# Shaping a minibinder against a Cyclobacterium response regulator

The surface this binder covers is a helix and a neighbouring proline-rich stretch on a response regulator transcription factor from Cyclobacterium, possibly a single domain of the full protein. Hydrophobic side chains fill the middle of the patch, with acids at one edge and lysines around the rim. All structures and effects on binding described here are computed, not measured.

Target sequence: MKSGYRLFAIDDEPSVLLIIQHYFKEKFDVKVFSKPADAIAVMHEGNLPDIIICDLNMPDINGSEFVEFIRSSGFFAEIPLIVLSATESSEKKIDILNLGADDFMVKPFNPKELEARINSILRRSGKLAMESING

Starting binder, 94 residues: NKAKKKVKKKIKKIKKKGGPDEEDLEELIKIFLEFVDELYEMAGEDDKKVRTFLQMIKIVLEYGDPDFELLEKLFKLLEEIEEKIKKEKKKRKQ

This is the structural model for those sequences.
């Protein structure tokens, strides 16, 4: 039923969190956060996600700052990251990818497209491919 | 809010009969899109955040194959958004 993987979604927009939670609850252990600080607190307690979906434009800690935080952390540095943005700016996309995000996706988005991107990232990290072969 | 009443009625009918069939979902999605369109018109161009939210829901309705559980949750969110839009318009008229 569930893959056993944990997905964190961080976005201050309730519709985005509700949609992600609904579409991924059958395949992932989904946790949603309206504030990045709350997600960080859970991670410091040792409850690490296998992938993070994070909004770029958040009021307290923006997505760029969040990406930098994750990639500079010893325990969290390898966690796959997809950044969501309401704006499609080539400059912002390049900046986020250079900071270490694995993918960048523009809102509004199709949840099935997000699923395909998540699966692609997990296959490249060896998680889905390893489970598919060994499981 | 003519479409809102249609959505609410249809949700109630589906619940009374113990769940939707495929035709129920198709009809509900159609009237749901009408409700989203009405809210999009009510929000005006100044409310970019609300319009982006409504566009996200529209994509889900058109391409996301939503089930009844999701549609119920989205309806509650849309009712909250409608209430906020109406309050903002009353403040501007005063």
């Amino acid at each position: 039923m569930k893959s056993g993987y944990r997905l964190f979604a961080i976005d201050d927009e309730p519709s985005v969190l509700l949609i992600i939670q609904h579409y991924f609850k059958e395949k992932f252990d989904v946790k949603v956060f309206s504030k990045p600080a709350d997600a960080i607190a859970v991670m410091h307690e040792g409850n690490l996600p296998d992938i993070i979906i994070c909004d770029l434009n958040m009021p307290d800690i923006n997505g760029s700052e969040f990406v930098e935080f994750i990639r500079s952390s010893g325990f969290f540095a390898e966690i796959p990251l997809i950044v969501l943005s309401a704006t499609e700016s080539s400059e912002k996309k390049i900046d986020i990818l250079n900071l270490g995000a694995d993918d960048f996706m523009v809102k509004p988005f199709n949840p099935k497209e997000l699923e395909a991107r998540i699966n692609s990232i997990l296959r490249r990290s060896g998680k889905l491919a390893m489970e598919s072969i060994n499981g | 809010n003519k479409a809102k009443k249609k959505v609410k009625k249809k949700i109630k009918k589906i619940k009374k009969k113990g769940g939707p069939d495929e035709e129920d979902l198709e009809e509900l999605i159609k009237i749901f899109l009408e409700f989203v369109d009405e809210l999009y018109e009510m929000a005006g161009e100044d409310d970019k955040k609300v319009r982006t939210f409504l566009q996200m829901i529209k994509i889900v309705l058109e391409y996301g194959d939503p089930d009844f559980e999701l549609l119920e949750k989205l309806f509650k969110l849309l009712e909250e958004i409608e209430e906020k839009i109406k309050k903002e318009k009353k403040k501007r008229k005063q």

The binder meets the target with its third and fourth helices and the loop between them. Each design is built on, and compared with, the baseline: the best sequence so far. Substitutions come in pairs, so their individual roles can only be inferred.

## F53Y and I59V

In the binder's third helix, F53 rests against target S15, while I59 touches target P108 and N110. The pair of substitutions is expected to enhance affinity, and it becomes the baseline. Y53 shifts toward target E13 and P14, and the smaller V59 keeps P108. Tyrosine's hydroxyl may suit this polar edge better than a bare ring.

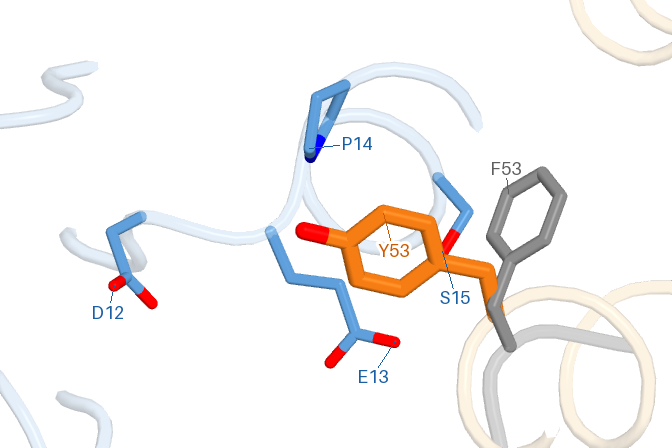
F53Y beside target D12, E13, P14 and S15, with the old side chain in gray, the new one in orange and target residues in blue. Dashes in these pictures mark polar contacts in a single prediction; the text counts only contacts that most of the models share.

## Y53E and L77I

Y53 lies against target E13 and P14, and L77, in the fourth helix, meets target S15. This design is predicted to bind better, so both substitutions carry forward. E53 hydrogen-bonds to the side chain and backbone of S15, while I77 spreads across target P14, S15 and L18. Binder L70 and L74 also gain contact with L18. A carboxylate is a natural partner for the exposed backbone at a helix's start, and the closer packing probably helps too.

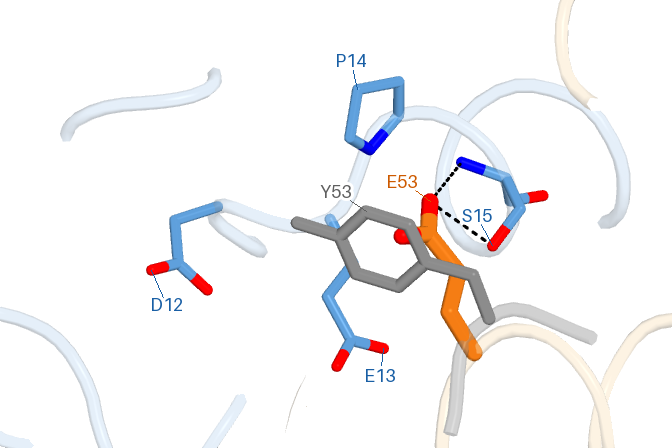
Y53E with target D12, E13, P14 and S15.

## V59F and K73Y

V59 sits on target P108, and K73 lies along target L18. Making both aromatic is expected to reduce affinity, and the baseline stays. F59 extends to target F109 and N110, while Y73 still meets L18. The contacts show no obvious cause for the drop.

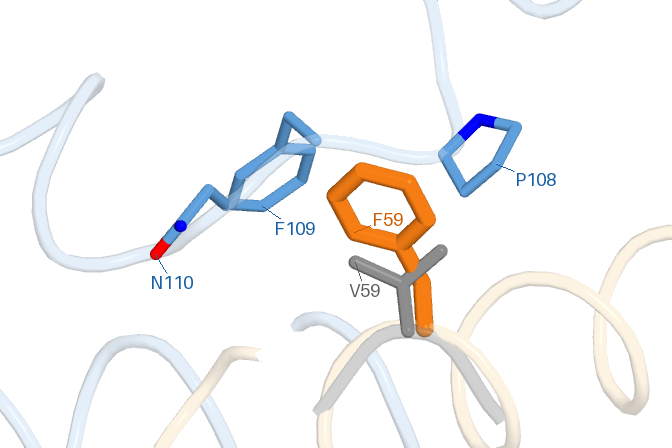
V59F with target P108, F109 and N110.

## D65K and K73L

D65, in the binder's loop, forms a salt bridge with target K112, and K73 touches target L18. The resulting design is predicted to bind worse. L73 keeps L18, though binder L74 loses it. K65 puts a positive charge beside K112, and trading attraction for repulsion is the likeliest explanation.

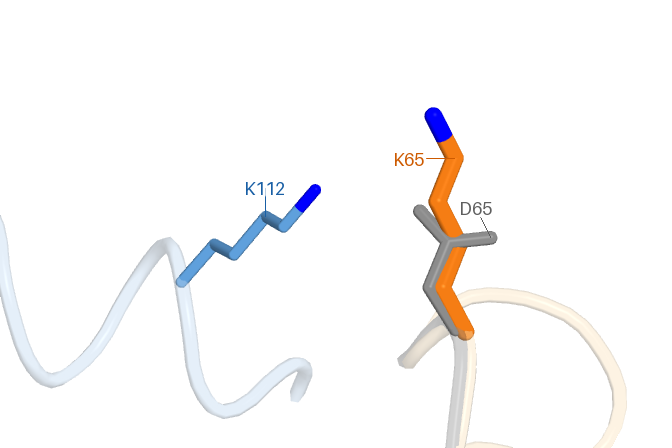
D65K with target K112.

## E53D and E69Y

E53 hydrogen-bonds to target S15, and E69 pairs with target K25. Together, these substitutions are expected to reduce affinity. The shorter D53 still bonds to S15 but misses its backbone and sits near the like-charged target E13. Y69 finds no stable partner, and the binder's loop loses its links to target K112 and H22. The thinner polar network probably accounts for the result.

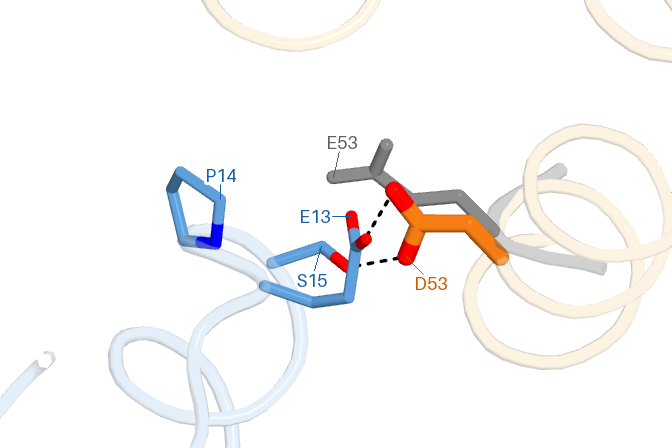
E53D with target E13, P14 and S15.

## E53Y and V60S

E53 holds target S15, while V60 nestles among target I19, Y23 and P111. The prediction is for much worse binding. Y53 leans on target E13 and drops the S15 hydrogen bonds. S60 keeps I19 and makes a backbone hydrogen bond to Y23, but leaves P111. A small polar residue likely fills this hydrophobic hollow poorly.

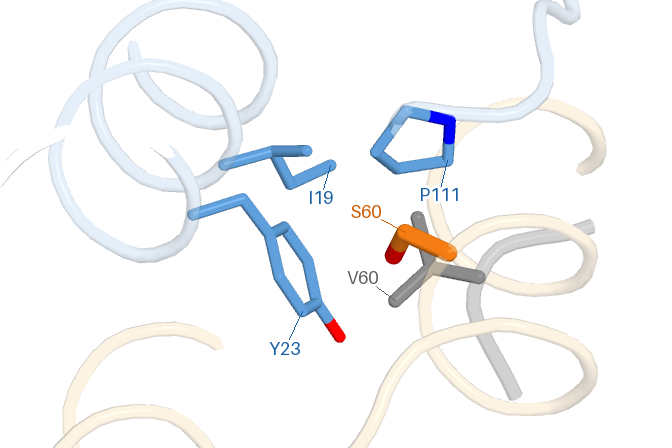
V60S with target I19, Y23 and P111.

## I57Y and L70M

I57 touches target S15, and L70 lies across target L18, H22 and Y23. Changing both is expected to reduce affinity sharply. The binder cannot be placed reliably on the target, so there are no new contacts to interpret. A bulky tyrosine might crowd the interface, but that is speculation.

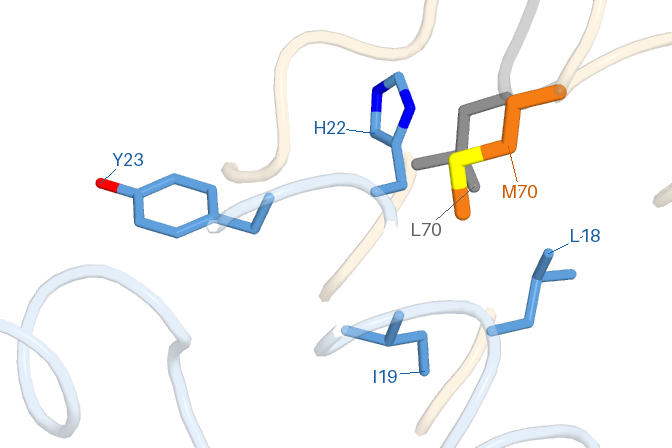
L70M with target L18, I19, H22 and Y23.

## V59W and D65Y

V59 contacts target P108, and D65 pairs with target K112. With aromatics at both positions, the design is predicted to bind far worse. W59 adds target F109 and N110, while Y65 trades the salt bridge for a backbone hydrogen bond to target H22. Binder V60 slips off target Y23 and P111, suggesting that the added bulk shifts the helix.

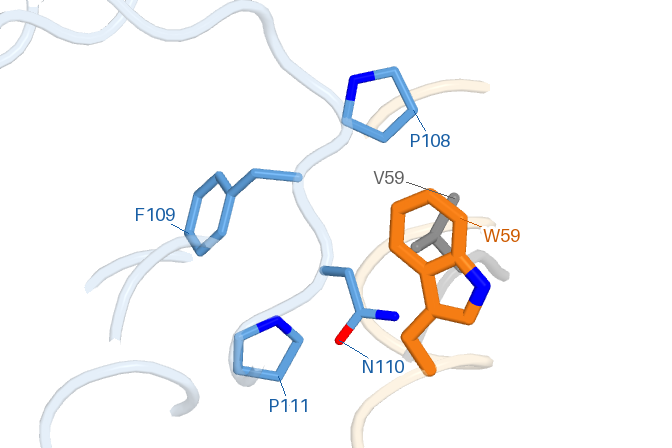
V59W with target P108, F109, N110 and P111.

## E53H and E69Q

These glutamates engage target S15 and K25, respectively. Replacing them is expected to reduce affinity greatly. H53 turns from S15 to hydrogen-bond with target E13, and Q69 keeps a hydrogen bond to K25 without the charge pairing. The new bonds appear to be poor replacements for the old.

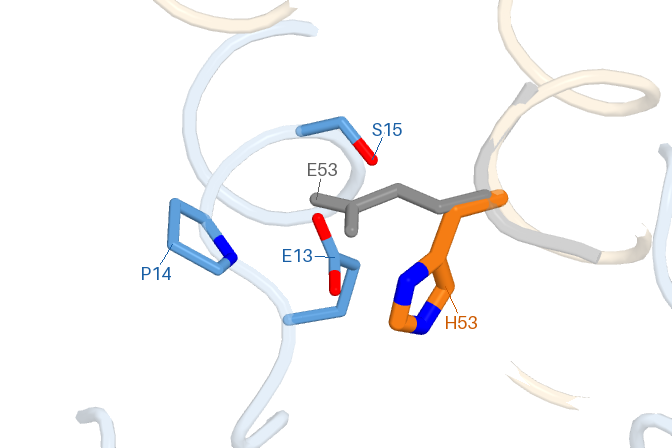
E53H with target E13, P14 and S15.

## D65E and L70I

D65 bridges to target K112, and L70 covers target L18, H22 and Y23. Both substitutions are conservative, and the design is predicted to bind worse. I70 keeps leucine's partners and adds target I19, but E65 leaves K112 and only grazes Y23. Binder E53 also loses its bond to the target S15 backbone. Side-chain length may matter as well as charge at position 65.

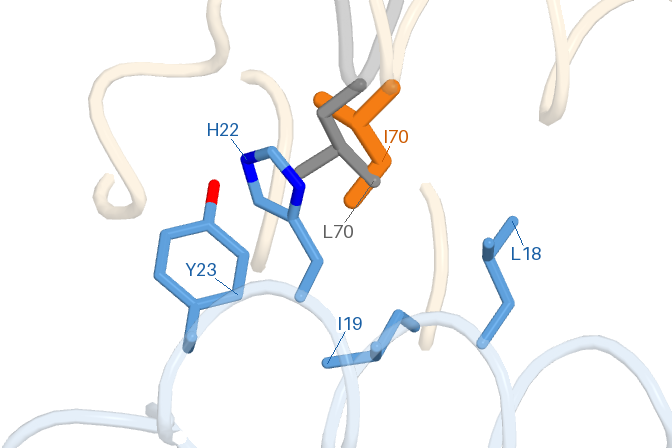
L70I with target L18, I19, H22 and Y23.

## M56T and Y63D

M56 reaches target I19, P108 and F109, while Y63 just brushes target N110 and K112. These substitutions are expected to enhance affinity and give a new baseline. T56 gives up I19 but keeps P108 and F109, and D63 makes a backbone hydrogen bond with K112. Binder K49 and T52 gain contact with target E13 and K107, respectively, although E53 loses its bond to the S15 backbone. Smaller side chains may let the helix settle closer, with an acid suiting the nearby lysine.

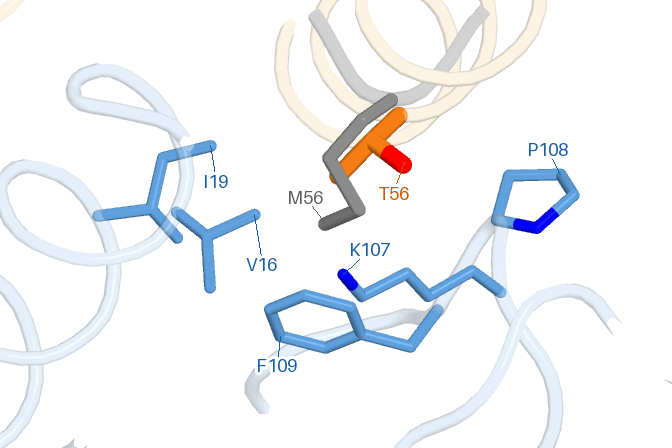
M56T with target V16, I19, K107, P108 and F109.

## T52A and V60Y

T52 touches target K107, and V60 sits among target I19, Y23 and P111. Much worse binding is predicted for this pair. A52 merely skims target E13, Y60 loses Y23, and binder T56 and V59 come away from target P108 and N110, respectively. Tyrosine may be too large for the hollow, prying the helix from the target's loop.

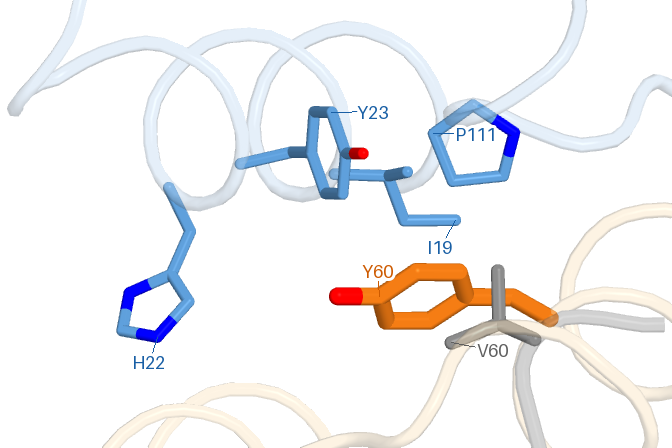
V60Y with target I19, H22, Y23 and P111.

## Q55V and D63H

Q55 rests on target P108, and D63 has its backbone hydrogen bond with target K112. The design is predicted to bind worse than the baseline. V55 preserves the P108 contact, but H63 makes only glancing contact with target N110 and K112. Losing the bond and the negative charge there is the more plausible cause.

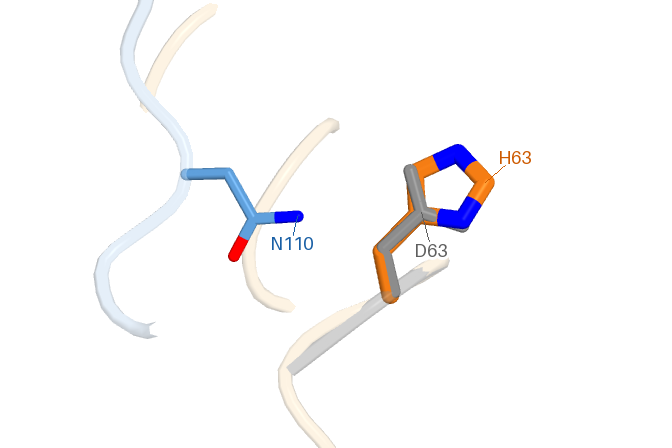
D63H with target N110.

## E53Y and L70I

E53 bonds to target S15 and lies near E13, while L70 spans target L18, H22 and Y23. This combination is expected to reduce affinity substantially. I70 again adds target I19, Y53 touches only E13, and binder D63 loses its bond to target K112. Tyrosine featured in an early gain over phenylalanine, but it seems a poor substitute for glutamate's hold on S15.

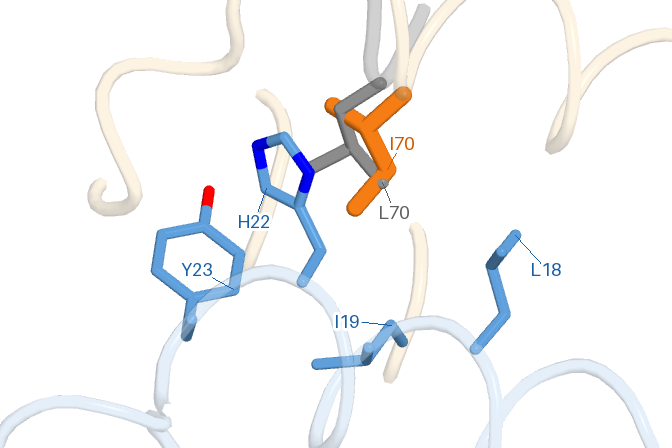
L70I with target L18, I19, H22 and Y23.

## V59N and L70A

V59 now contacts target P108 and N110, and L70 covers target L18, H22 and Y23. With both replaced, the design is predicted to bind far worse. N59 hydrogen-bonds to the backbone of target F109, while A70 reaches only H22. Binder V60 and G64 also let go of Y23. New polar contacts probably cannot repay so much lost hydrophobic packing.

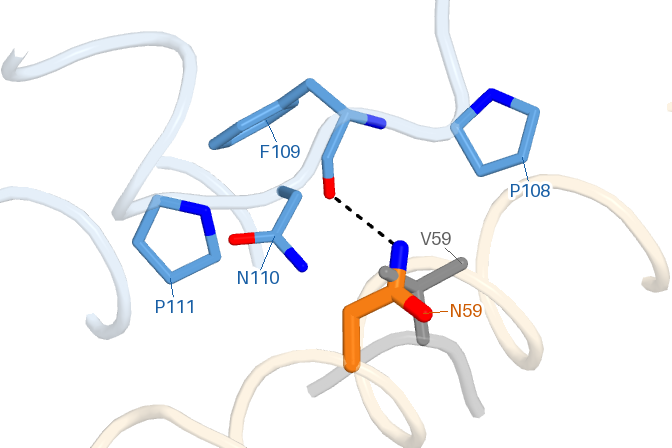
V59N with target P108, F109, N110 and P111.

## D65G and I77H

D65 pairs with target K112, and I77 covers target P14, S15 and L18. The substitutions are expected to reduce affinity. G65 has no lasting contact, though binder D63 takes over the salt bridge, and H77 loses L18. The binder's loop also sheds its hydrogen bonds to target H22 and Y23, perhaps because glycine loosens it.

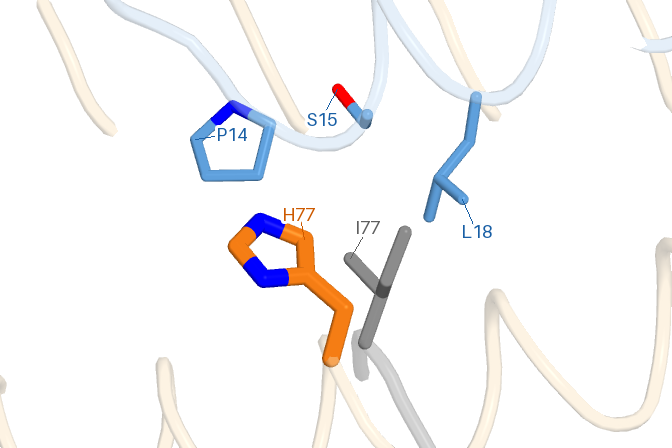
I77H with target P14, S15 and L18.

## L74V and I77R

Both L74 and I77 lean on target L18, and I77 also meets target P14 and S15. This design is predicted to bind worse, leaving the baseline in place. The shorter V74 hardly reaches L18, and R77 keeps only P14. Uncovering the target's leucine is the likely cost.

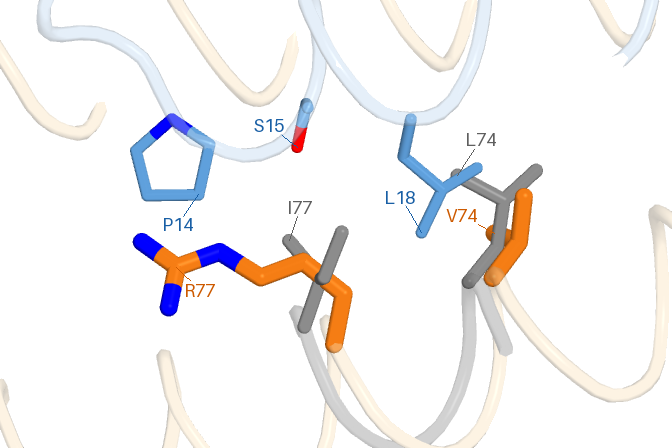
I77R and L74V with target P14, S15 and L18.

## The best design and what the target favors

The best design is the baseline established by M56T and Y63D. It differs from the start by F53E, M56T, I59V, Y63D and L77I, has a confidently modelled interface, and is predicted to bind far better than the starting binder.

Final sequence: NKAKKKVKKKIKKIKKKGGPDEEDLEELIKIFLEFVDELYEMAGEDDKKVRTELQTIKVVLEDGDPDFELLEKLFKILEEIEEKIKKEKKKRKQ

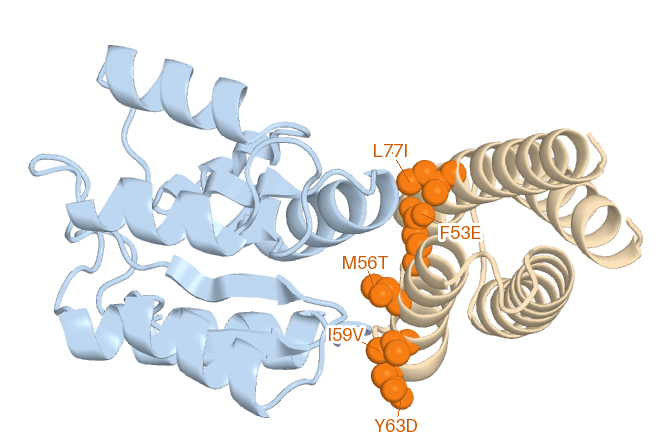
The final complex, with the target in pale blue, the binder in pale orange and side chains that differ from the start as orange spheres.

The predictions favor medium-sized aliphatic side chains over the target's hydrophobic centre. Binder V60 fits among target I19, Y23 and P111, while binder L70, L74 and I77 cover target L18 and its surroundings. Compact residues, T56 and V59, suit the target's loop around P108.

At the edges, the predictions favor well-placed acids: glutamate at binder position 53 for target S15, aspartates at 63 and 65 for target K112, and glutamate at 69 for target K25. Binder K49 supplies the opposite charge for target D12.

With the caveat that no substitution is tested alone, the predictions argue against aromatics at binder positions 59 and 60, smaller or polar residues in the hydrophobic centre, and a positive charge facing target K112. Even swapping aspartate and glutamate at binder position 53 or 65 accompanies weaker predicted binding, so each acid seems to need the right reach as well as the right charge.